# Mutants of a minibinder against an Immunity protein 30 domain

A phenylalanine on a target helix, met by several binder side chains, marked the site studied here, which also took in nearby helices and loops. The target was an Immunity protein 30 domain-containing protein from Bacillaceae, and the binder was an 88-residue minibinder that engaged it through helices 3 and 4. All structures and binding effects described here were computed, and none was measured.

Target sequence: MMKDQLESYILSGQYSEAKEIFENTEYQIFYDNLLDITFNNQNISNYTFVVYLLLEENHERLHDLAYILLSQPLCHMEGAYASSVFHARTAVKLNGFKEVRYMENILFLNTIPDCVVSDEEAKDISEKILSIDPNHEIALDILKG

Starting binder sequence: MLEEKAKKIVEKYLNLIKENPEKVEELFEEFKKEMFELFGISPEDKQMQYIFSTIKAGVKWLALGYGDFDRVEKLLKLAAKILAKKVR

Each mutant was made from, and compared with, the working design, meaning the best binder up to that point. Mutated residues always belonged to the binder, and their contact partners to the target.

## 1. Ala57Gly + Lys74Leu

Ala57 on helix 3 lay against target Ile112, while Lys74 on helix 4 formed a salt bridge with Asp36 and rested on Phe39. Predicted affinity fell sharply. Gly57 only grazed Phe108, and Leu74 kept Phe39 but had no charge to pair with Asp36. Either loss, or glycine's tendency to loosen a helix, could have been responsible.

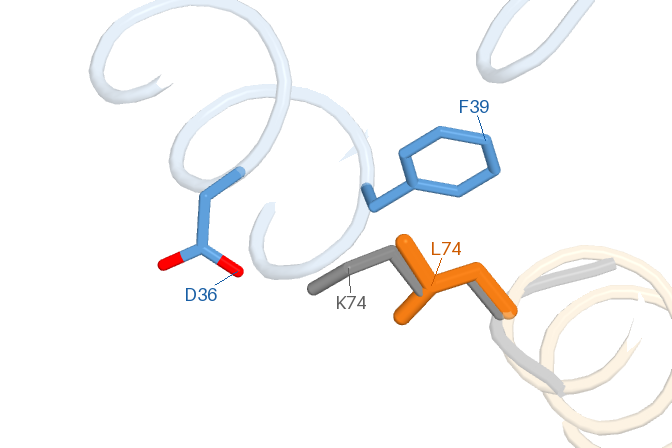
Lys74Leu beside target Asp36 and Phe39, with the old side chain gray, the new one orange and target residues blue. Throughout, dashed lines are the polar contacts of just the one model drawn; only those that persist from model to model count as bonds in the text.

## 2. Tyr50Ile

Tyr50 on helix 3 leaned on Asp114, in a target loop, and hydrogen-bonded to it. The mutant came out behind in the prediction. Ile50 made no lasting contact, although binder Thr54 picked up Cys75. Shorter and lacking a hydroxyl, isoleucine probably could neither reach nor satisfy the aspartate.

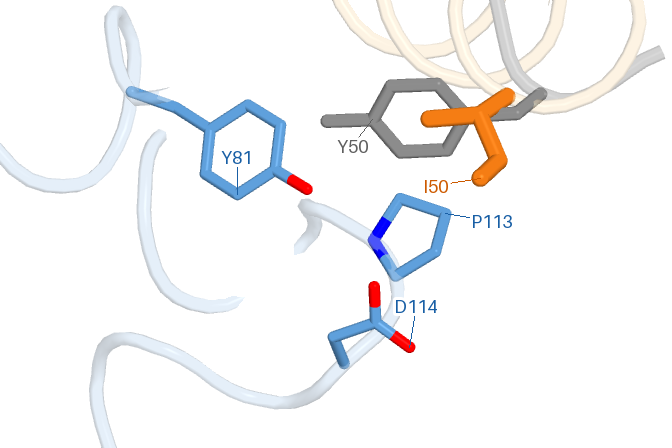
Tyr50Ile with target Tyr81, Pro113 and Asp114.

## 3. Met35Leu + Thr54Lys

Met35 on helix 2 had no persistent contact with the target, whereas Thr54 on helix 3 sat against Tyr81 and Pro113. Computed binding went up, and this mutant became the working design.

Binder Leu35 also stayed clear of the target. Lys54 lay along Cys75 and Tyr81, hydrogen-bonded to the Cys75 backbone, and used its own backbone to bond with Tyr81. Lysine's long stem and terminal amine suited both packing and hydrogen bonding, making it the likelier contributor, though this pair did not separate the effects.

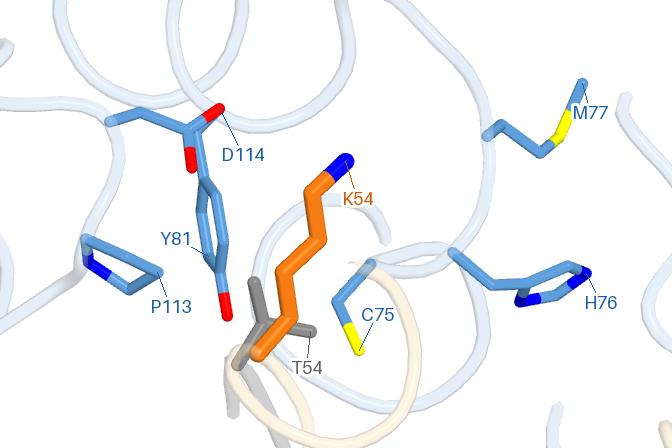
Thr54Lys with target Cys75, His76, Met77, Tyr81, Pro113 and Asp114.

## 4. Trp61Asp + Arg71Gln

Trp61 on helix 3 covered target Leu107, Phe108, Thr111 and Ile138. Arg71 on helix 4 touched target Leu35, Phe39 and Gln72, hydrogen-bonding to the last. The pair was strongly disfavored by the calculation, which could not place the binder reliably. A small carboxylate seemed a poor match for the largely nonpolar patch under the tryptophan, but glutamine also lacked arginine's reach and charge.

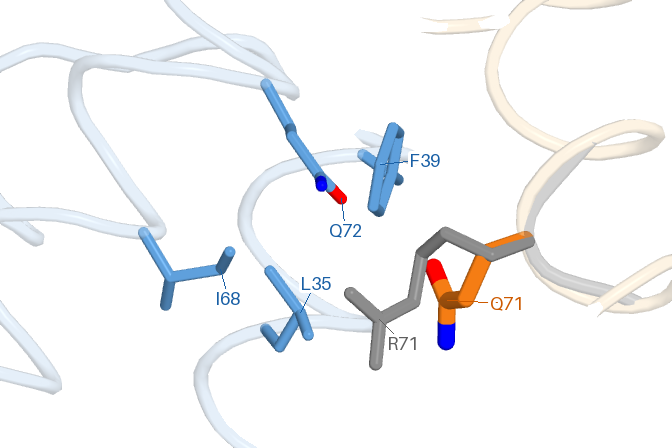
Arg71Gln, laid onto the working design's pose, with target Leu35, Phe39, Ile68 and Gln72.

## 5. Leu78Met

Leu78 on helix 4 nestled against Gln42 and Pro73, both in target loops. With methionine there, computed binding went down. Met78 retained Pro73 but exchanged Gln42 for Phe39 and Gln72. The longer, more flexible chain may have fitted this spot less snugly than compact, branched leucine.

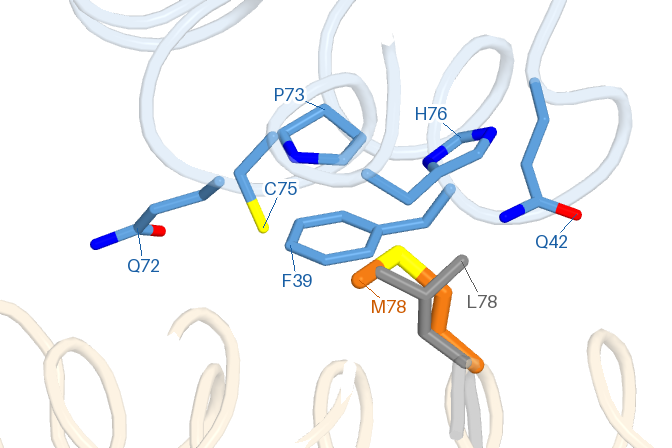
Leu78Met with target Phe39, Gln42, Gln72, Pro73, Cys75 and His76.

## 6. Leu62Asp

Leu62 on helix 3 only brushed target Gln72. Aspartate was predicted to be tolerated, with no clear change, and was not retained. Asp62 hydrogen-bonded to Gln72, while binder Lys81 lost its bond to the Phe39 backbone. The gain and loss may have roughly cancelled.

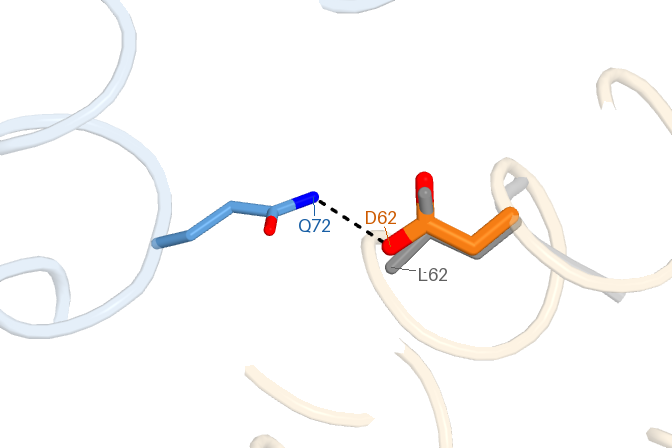
Leu62Asp beside target Gln72.

## 7. Ala57Lys + Tyr66Trp

Ala57 touched target Ile112, and Tyr66, also on helix 3, lay against Glu104 and hydrogen-bonded to it. This combination was predicted to be severely damaging, and no dependable binding arrangement emerged. Lysine may have brought too much bulk and charge beside Ile112, while tryptophan lacked the hydroxyl that suited Glu104. Their separate effects were unresolved.

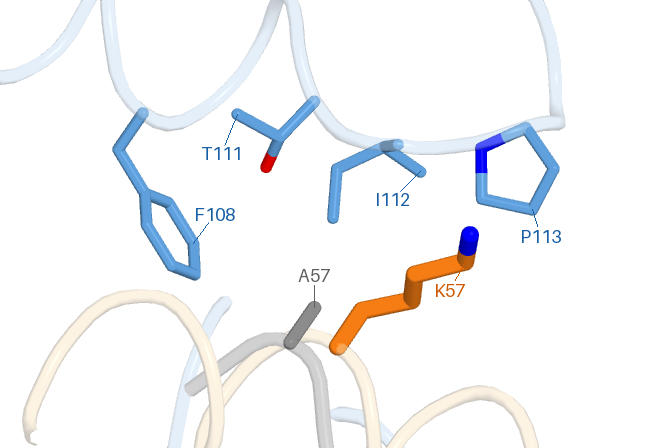
Ala57Lys with target Phe108, Thr111, Ile112 and Pro113.

## 8. Lys54Tyr + Ala57Tyr

Lys54 packed and hydrogen-bonded with target Cys75 and Tyr81, one helical turn from where Ala57 met Ile112. Predicted affinity fell for the double mutant.

Tyr54 kept the packing and the backbone bond to Tyr81, but bonded to Asp114 instead of the Cys75 backbone, and binder Tyr50 lost its own bond to Asp114. Tyr57 touched Ile112 and Pro113. The added rings may have crowded this stretch, with Tyr54 taking over a partner that was already served.

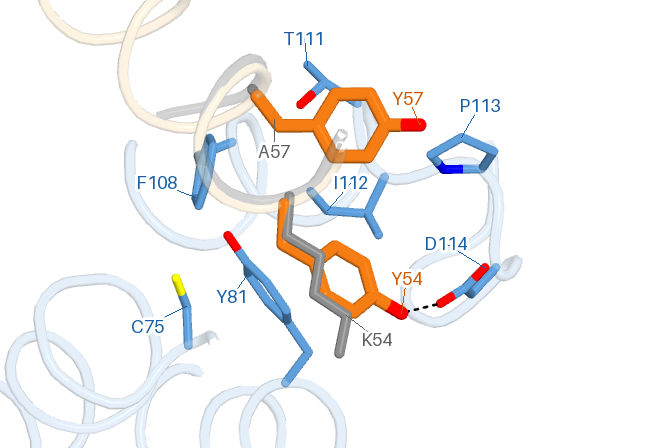
Lys54Tyr + Ala57Tyr with target Cys75, Tyr81, Phe108, Thr111, Ile112, Pro113 and Asp114.

## 9. Leu75Phe

Leu75 on helix 4 rested against target Phe39 and Gln72. Computed binding was essentially unchanged, and the working design kept leucine. Phe75 had the same partners, binder Leu78 gained Phe39, and binder Lys81 lost its bond to the Phe39 backbone. The position apparently had room for a ring but drew no net benefit from it.

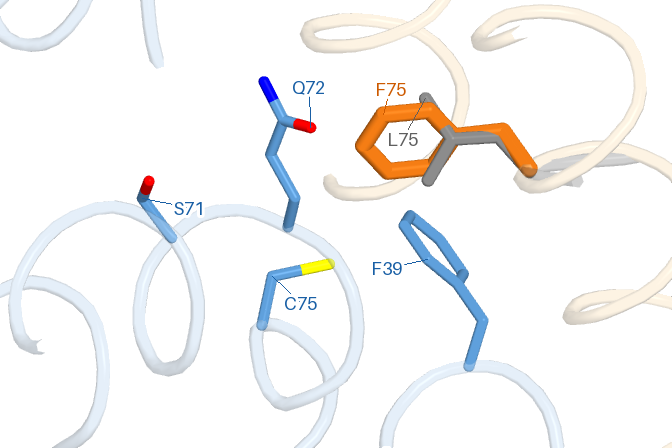
Leu75Phe with target Phe39, Ser71, Gln72 and Cys75.

## 10. Leu78Phe

Phenylalanine next replaced Leu78, the neighbor of target Gln42 and Pro73. The mutant came out far behind in the prediction. Phe78 kept those partners and added Phe39, Cys75 and His76, but on helix 3, Lys54 lost its backbone bond to Tyr81 and Ala57 left Ile112. The ring may have acted as a wedge, gaining local contacts while disturbing the fit elsewhere.

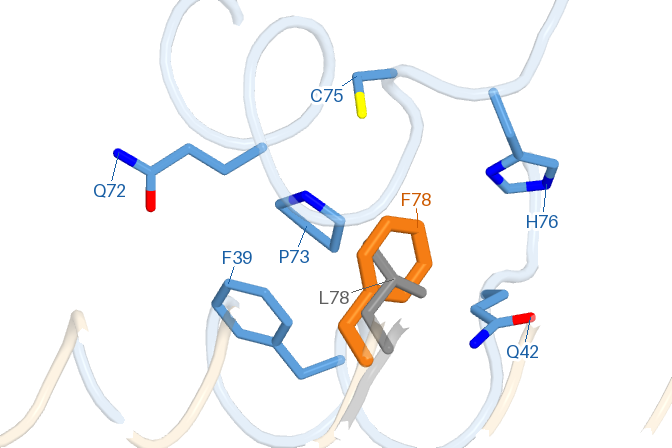
Leu78Phe with target Phe39, Gln42, Gln72, Pro73, Cys75 and His76.

## 11. Lys54Thr + Arg71Glu

Lys54 engaged target Cys75 and Tyr81, while Arg71 lay against target Leu35 and Phe39 and hydrogen-bonded to Gln72. Computed binding went down steeply, and the binder's placement became uncertain. Both long, basic side chains were gone at once. The charge reversal at position 71 may have been unwelcome on a target surface that included Asp36, but its share was not isolated.

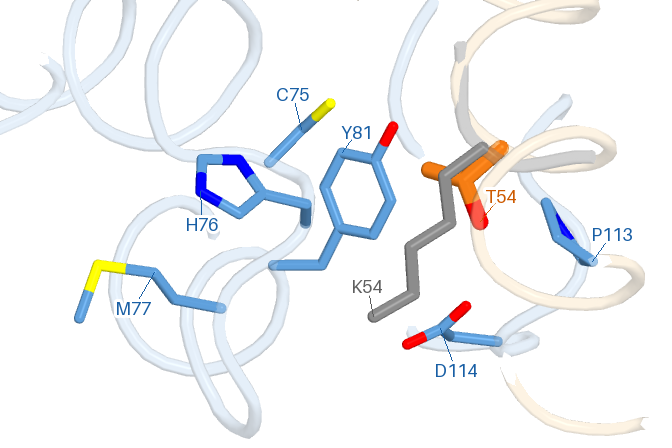
Lys54Thr, laid onto the working design's pose, with target Cys75, His76, Met77, Tyr81, Pro113 and Asp114.

## 12. Trp61Pro + Lys85Phe

Trp61 spanned target Leu107, Phe108, Thr111 and Ile138, and Lys85 on helix 4 hydrogen-bonded to Gln42. The calculation heavily disfavored this mutant and gave no trustworthy complex. Proline removed the broad indole ring and probably distorted helix 3, while the phenylalanine side chain could not donate a hydrogen bond. Either mutation could have contributed.

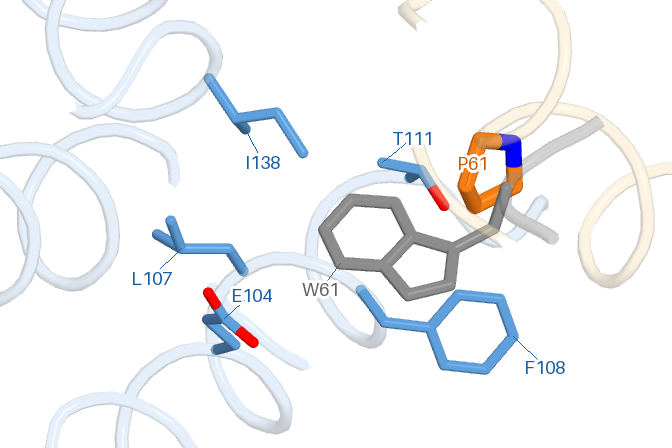
Trp61Pro, laid onto the working design's pose, with target Glu104, Leu107, Phe108, Thr111 and Ile138.

## 13. Leu62Met

Leu62, in only glancing contact with target Gln72, was changed to methionine. Predicted affinity rose, and the mutation joined Met35Leu + Thr54Lys in the working design. Met62 settled against Gln72. Its longer, flexible, nonpolar chain probably closed a gap that leucine had left, adding packing without the loss elsewhere that accompanied aspartate.

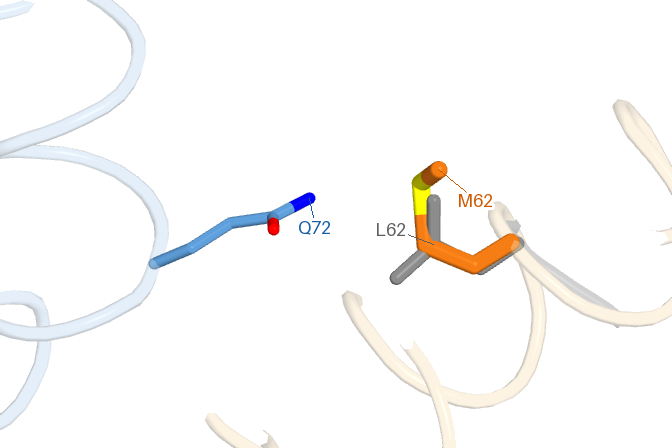
Leu62Met beside target Gln72.

## 14. Ala57Leu

Ala57, whose methyl group met target Ile112, was this time mutated alone. The change was predicted to be damaging. Leu57 reached Phe108 as well as Ile112, but binder Tyr50 lost the contact it now had with Pro113. Even a nonpolar enlargement may have nudged helix 3 away from the target loop, in keeping with the earlier lysine and tyrosine mutants.

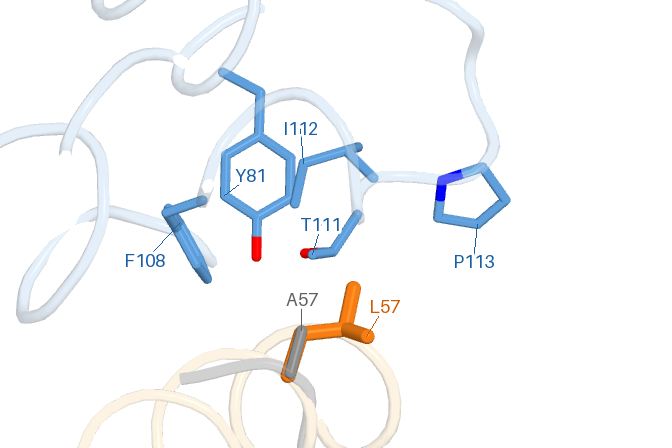
Ala57Leu with target Tyr81, Phe108, Thr111, Ile112 and Pro113.

## 15. Lys54Thr

Lys54, which packed and hydrogen-bonded with target Cys75 and Tyr81, was returned to threonine on its own. The reversion came out behind in the prediction.

Thr54 still touched Cys75 and kept its backbone bond to Tyr81, but lost the Tyr81 packing and the bond to the Cys75 backbone. Binder Tyr50 also slipped off Pro113. This isolated a benefit of lysine, probably from its reach. The milder drop than in mutant 11 suggested that Arg71Glu had added harm there, although the working designs differed at position 62.

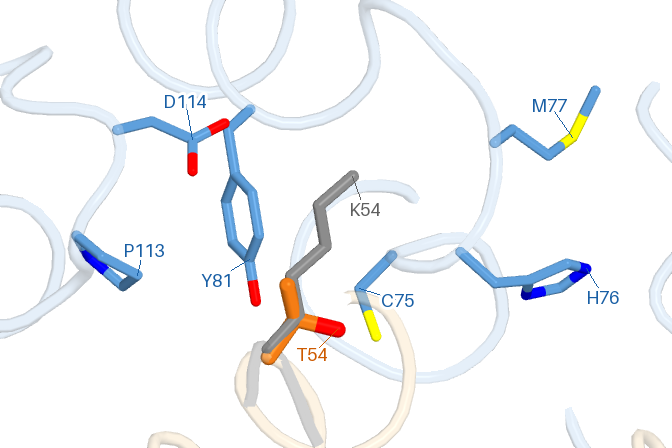
Lys54Thr with target Cys75, His76, Met77, Tyr81, Pro113 and Asp114.

## 16. Met62Lys + Leu78Phe

Met62 lay against target Gln72, and Leu78 now touched Phe39, Gln42 and Pro73. A large fall in predicted affinity followed. Lys62 scarcely reached Gln72, and Phe78 again extended to Cys75 and His76. Binder Ala57 gained Phe108, while Tyr50 lost Pro113. Leu78Phe alone had already caused a large drop, so it may have sufficed here, leaving the lysine's effect unclear.

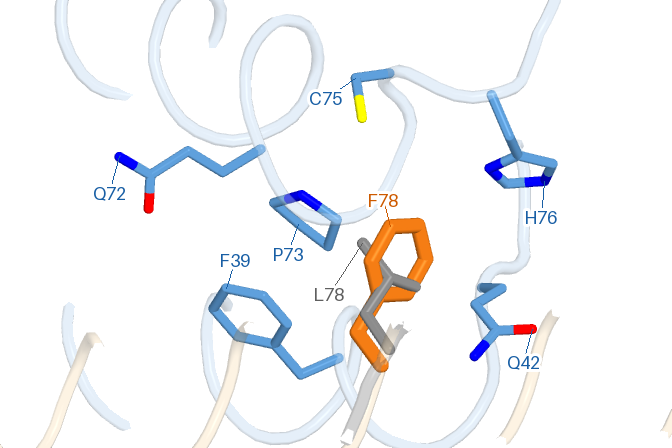
Leu78Phe with target Phe39, Gln42, Gln72, Pro73, Cys75 and His76.

## 17. Tyr50Lys + Met62Gln

Tyr50 rested on target Pro113 and hydrogen-bonded to Asp114, while Met62 packed against Gln72. The calculation disfavored the pair. Lys50 found no stable partner despite having a charge complementary to Asp114, and Gln62 only skimmed Gln72. Binder Lys54 also lost its bond to the Cys75 backbone. Lost packing at either mutated position could have contributed.

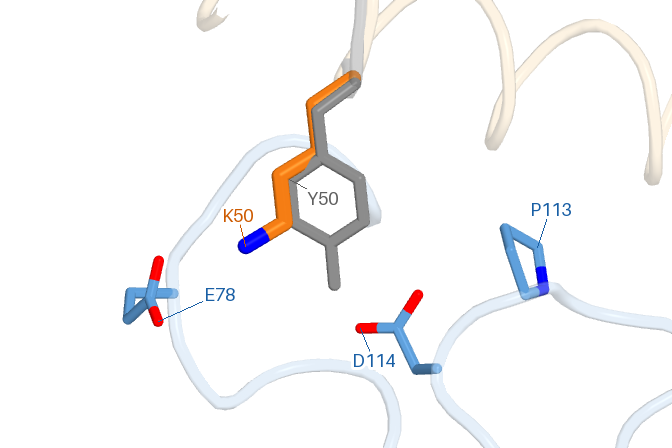
Tyr50Lys with target Glu78, Pro113 and Asp114.

## 18. Ser53Gly + Arg71Lys

Ser53 on helix 3 lightly touched target Pro113, and Arg71 lay against Phe39 and Gln72, hydrogen-bonding to the latter. Computed binding went down. Gly53 remained in marginal contact with Pro113, Lys71 gave up both partners for target Leu35, and binder Tyr50 lost Pro113. Positive charge alone apparently did not reproduce the contacts of arginine's flat guanidinium group, though glycine may also have weakened the helix.

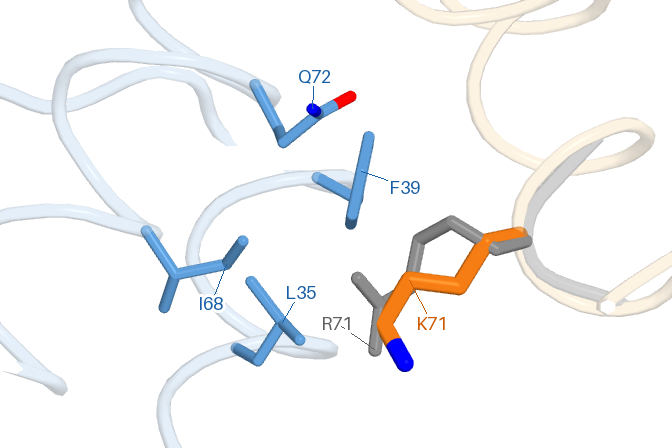
Arg71Lys with target Leu35, Phe39, Ile68 and Gln72.

## The final design and the target's preferences

The best design overall was mutant 13, carrying Met35Leu + Thr54Lys + Leu62Met. It came out far ahead of the starting binder in the prediction, with a confidently modelled interface.

Final binder sequence: MLEEKAKKIVEKYLNLIKENPEKVEELFEEFKKELFELFGISPEDKQMQYIFSKIKAGVKWMALGYGDFDRVEKLLKLAAKILAKKVR

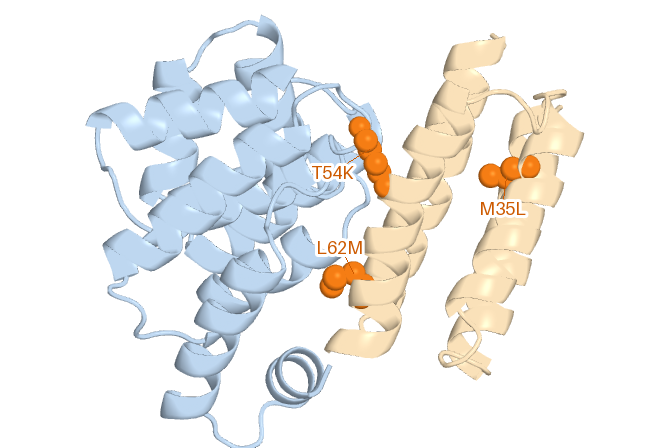
The whole final complex, with the target pale blue, the binder pale orange and side chains that differ from the start as orange spheres.

On helix 3, the predictions favored a hydroxyl-bearing ring at Tyr50 for target Pro113 and Asp114, a long hydrogen-bond donor at Lys54 for Cys75 and Tyr81, a small Ala57 beside Ile112, and a flexible, nonpolar Met62 against Gln72. Trp61 covered the nonpolar patch around Phe108, and Tyr66 bonded to Glu104, though both were changed only in double mutants.

On helix 4, they favored a compact Leu78 by target Gln42 and Pro73, while position 75 accepted leucine or phenylalanine against Phe39. Double mutants also supported, less directly, keeping Arg71 for Phe39 and Gln72, Lys74 for Asp36, and Lys85 for Gln42. Binder Ile51 and Ile82 against His76, and Lys81 bonding to Asn40 and the Phe39 backbone, completed the interface but were never varied.

The predictions argued against extra bulk at positions 57 and 78, a shorter side chain at 54, and loss of the tyrosine at 50. More tentatively, they disfavored aspartate or proline at 61 and a charge reversal at 71. Overall, they favored added reach where it left the rest of the interface undisturbed.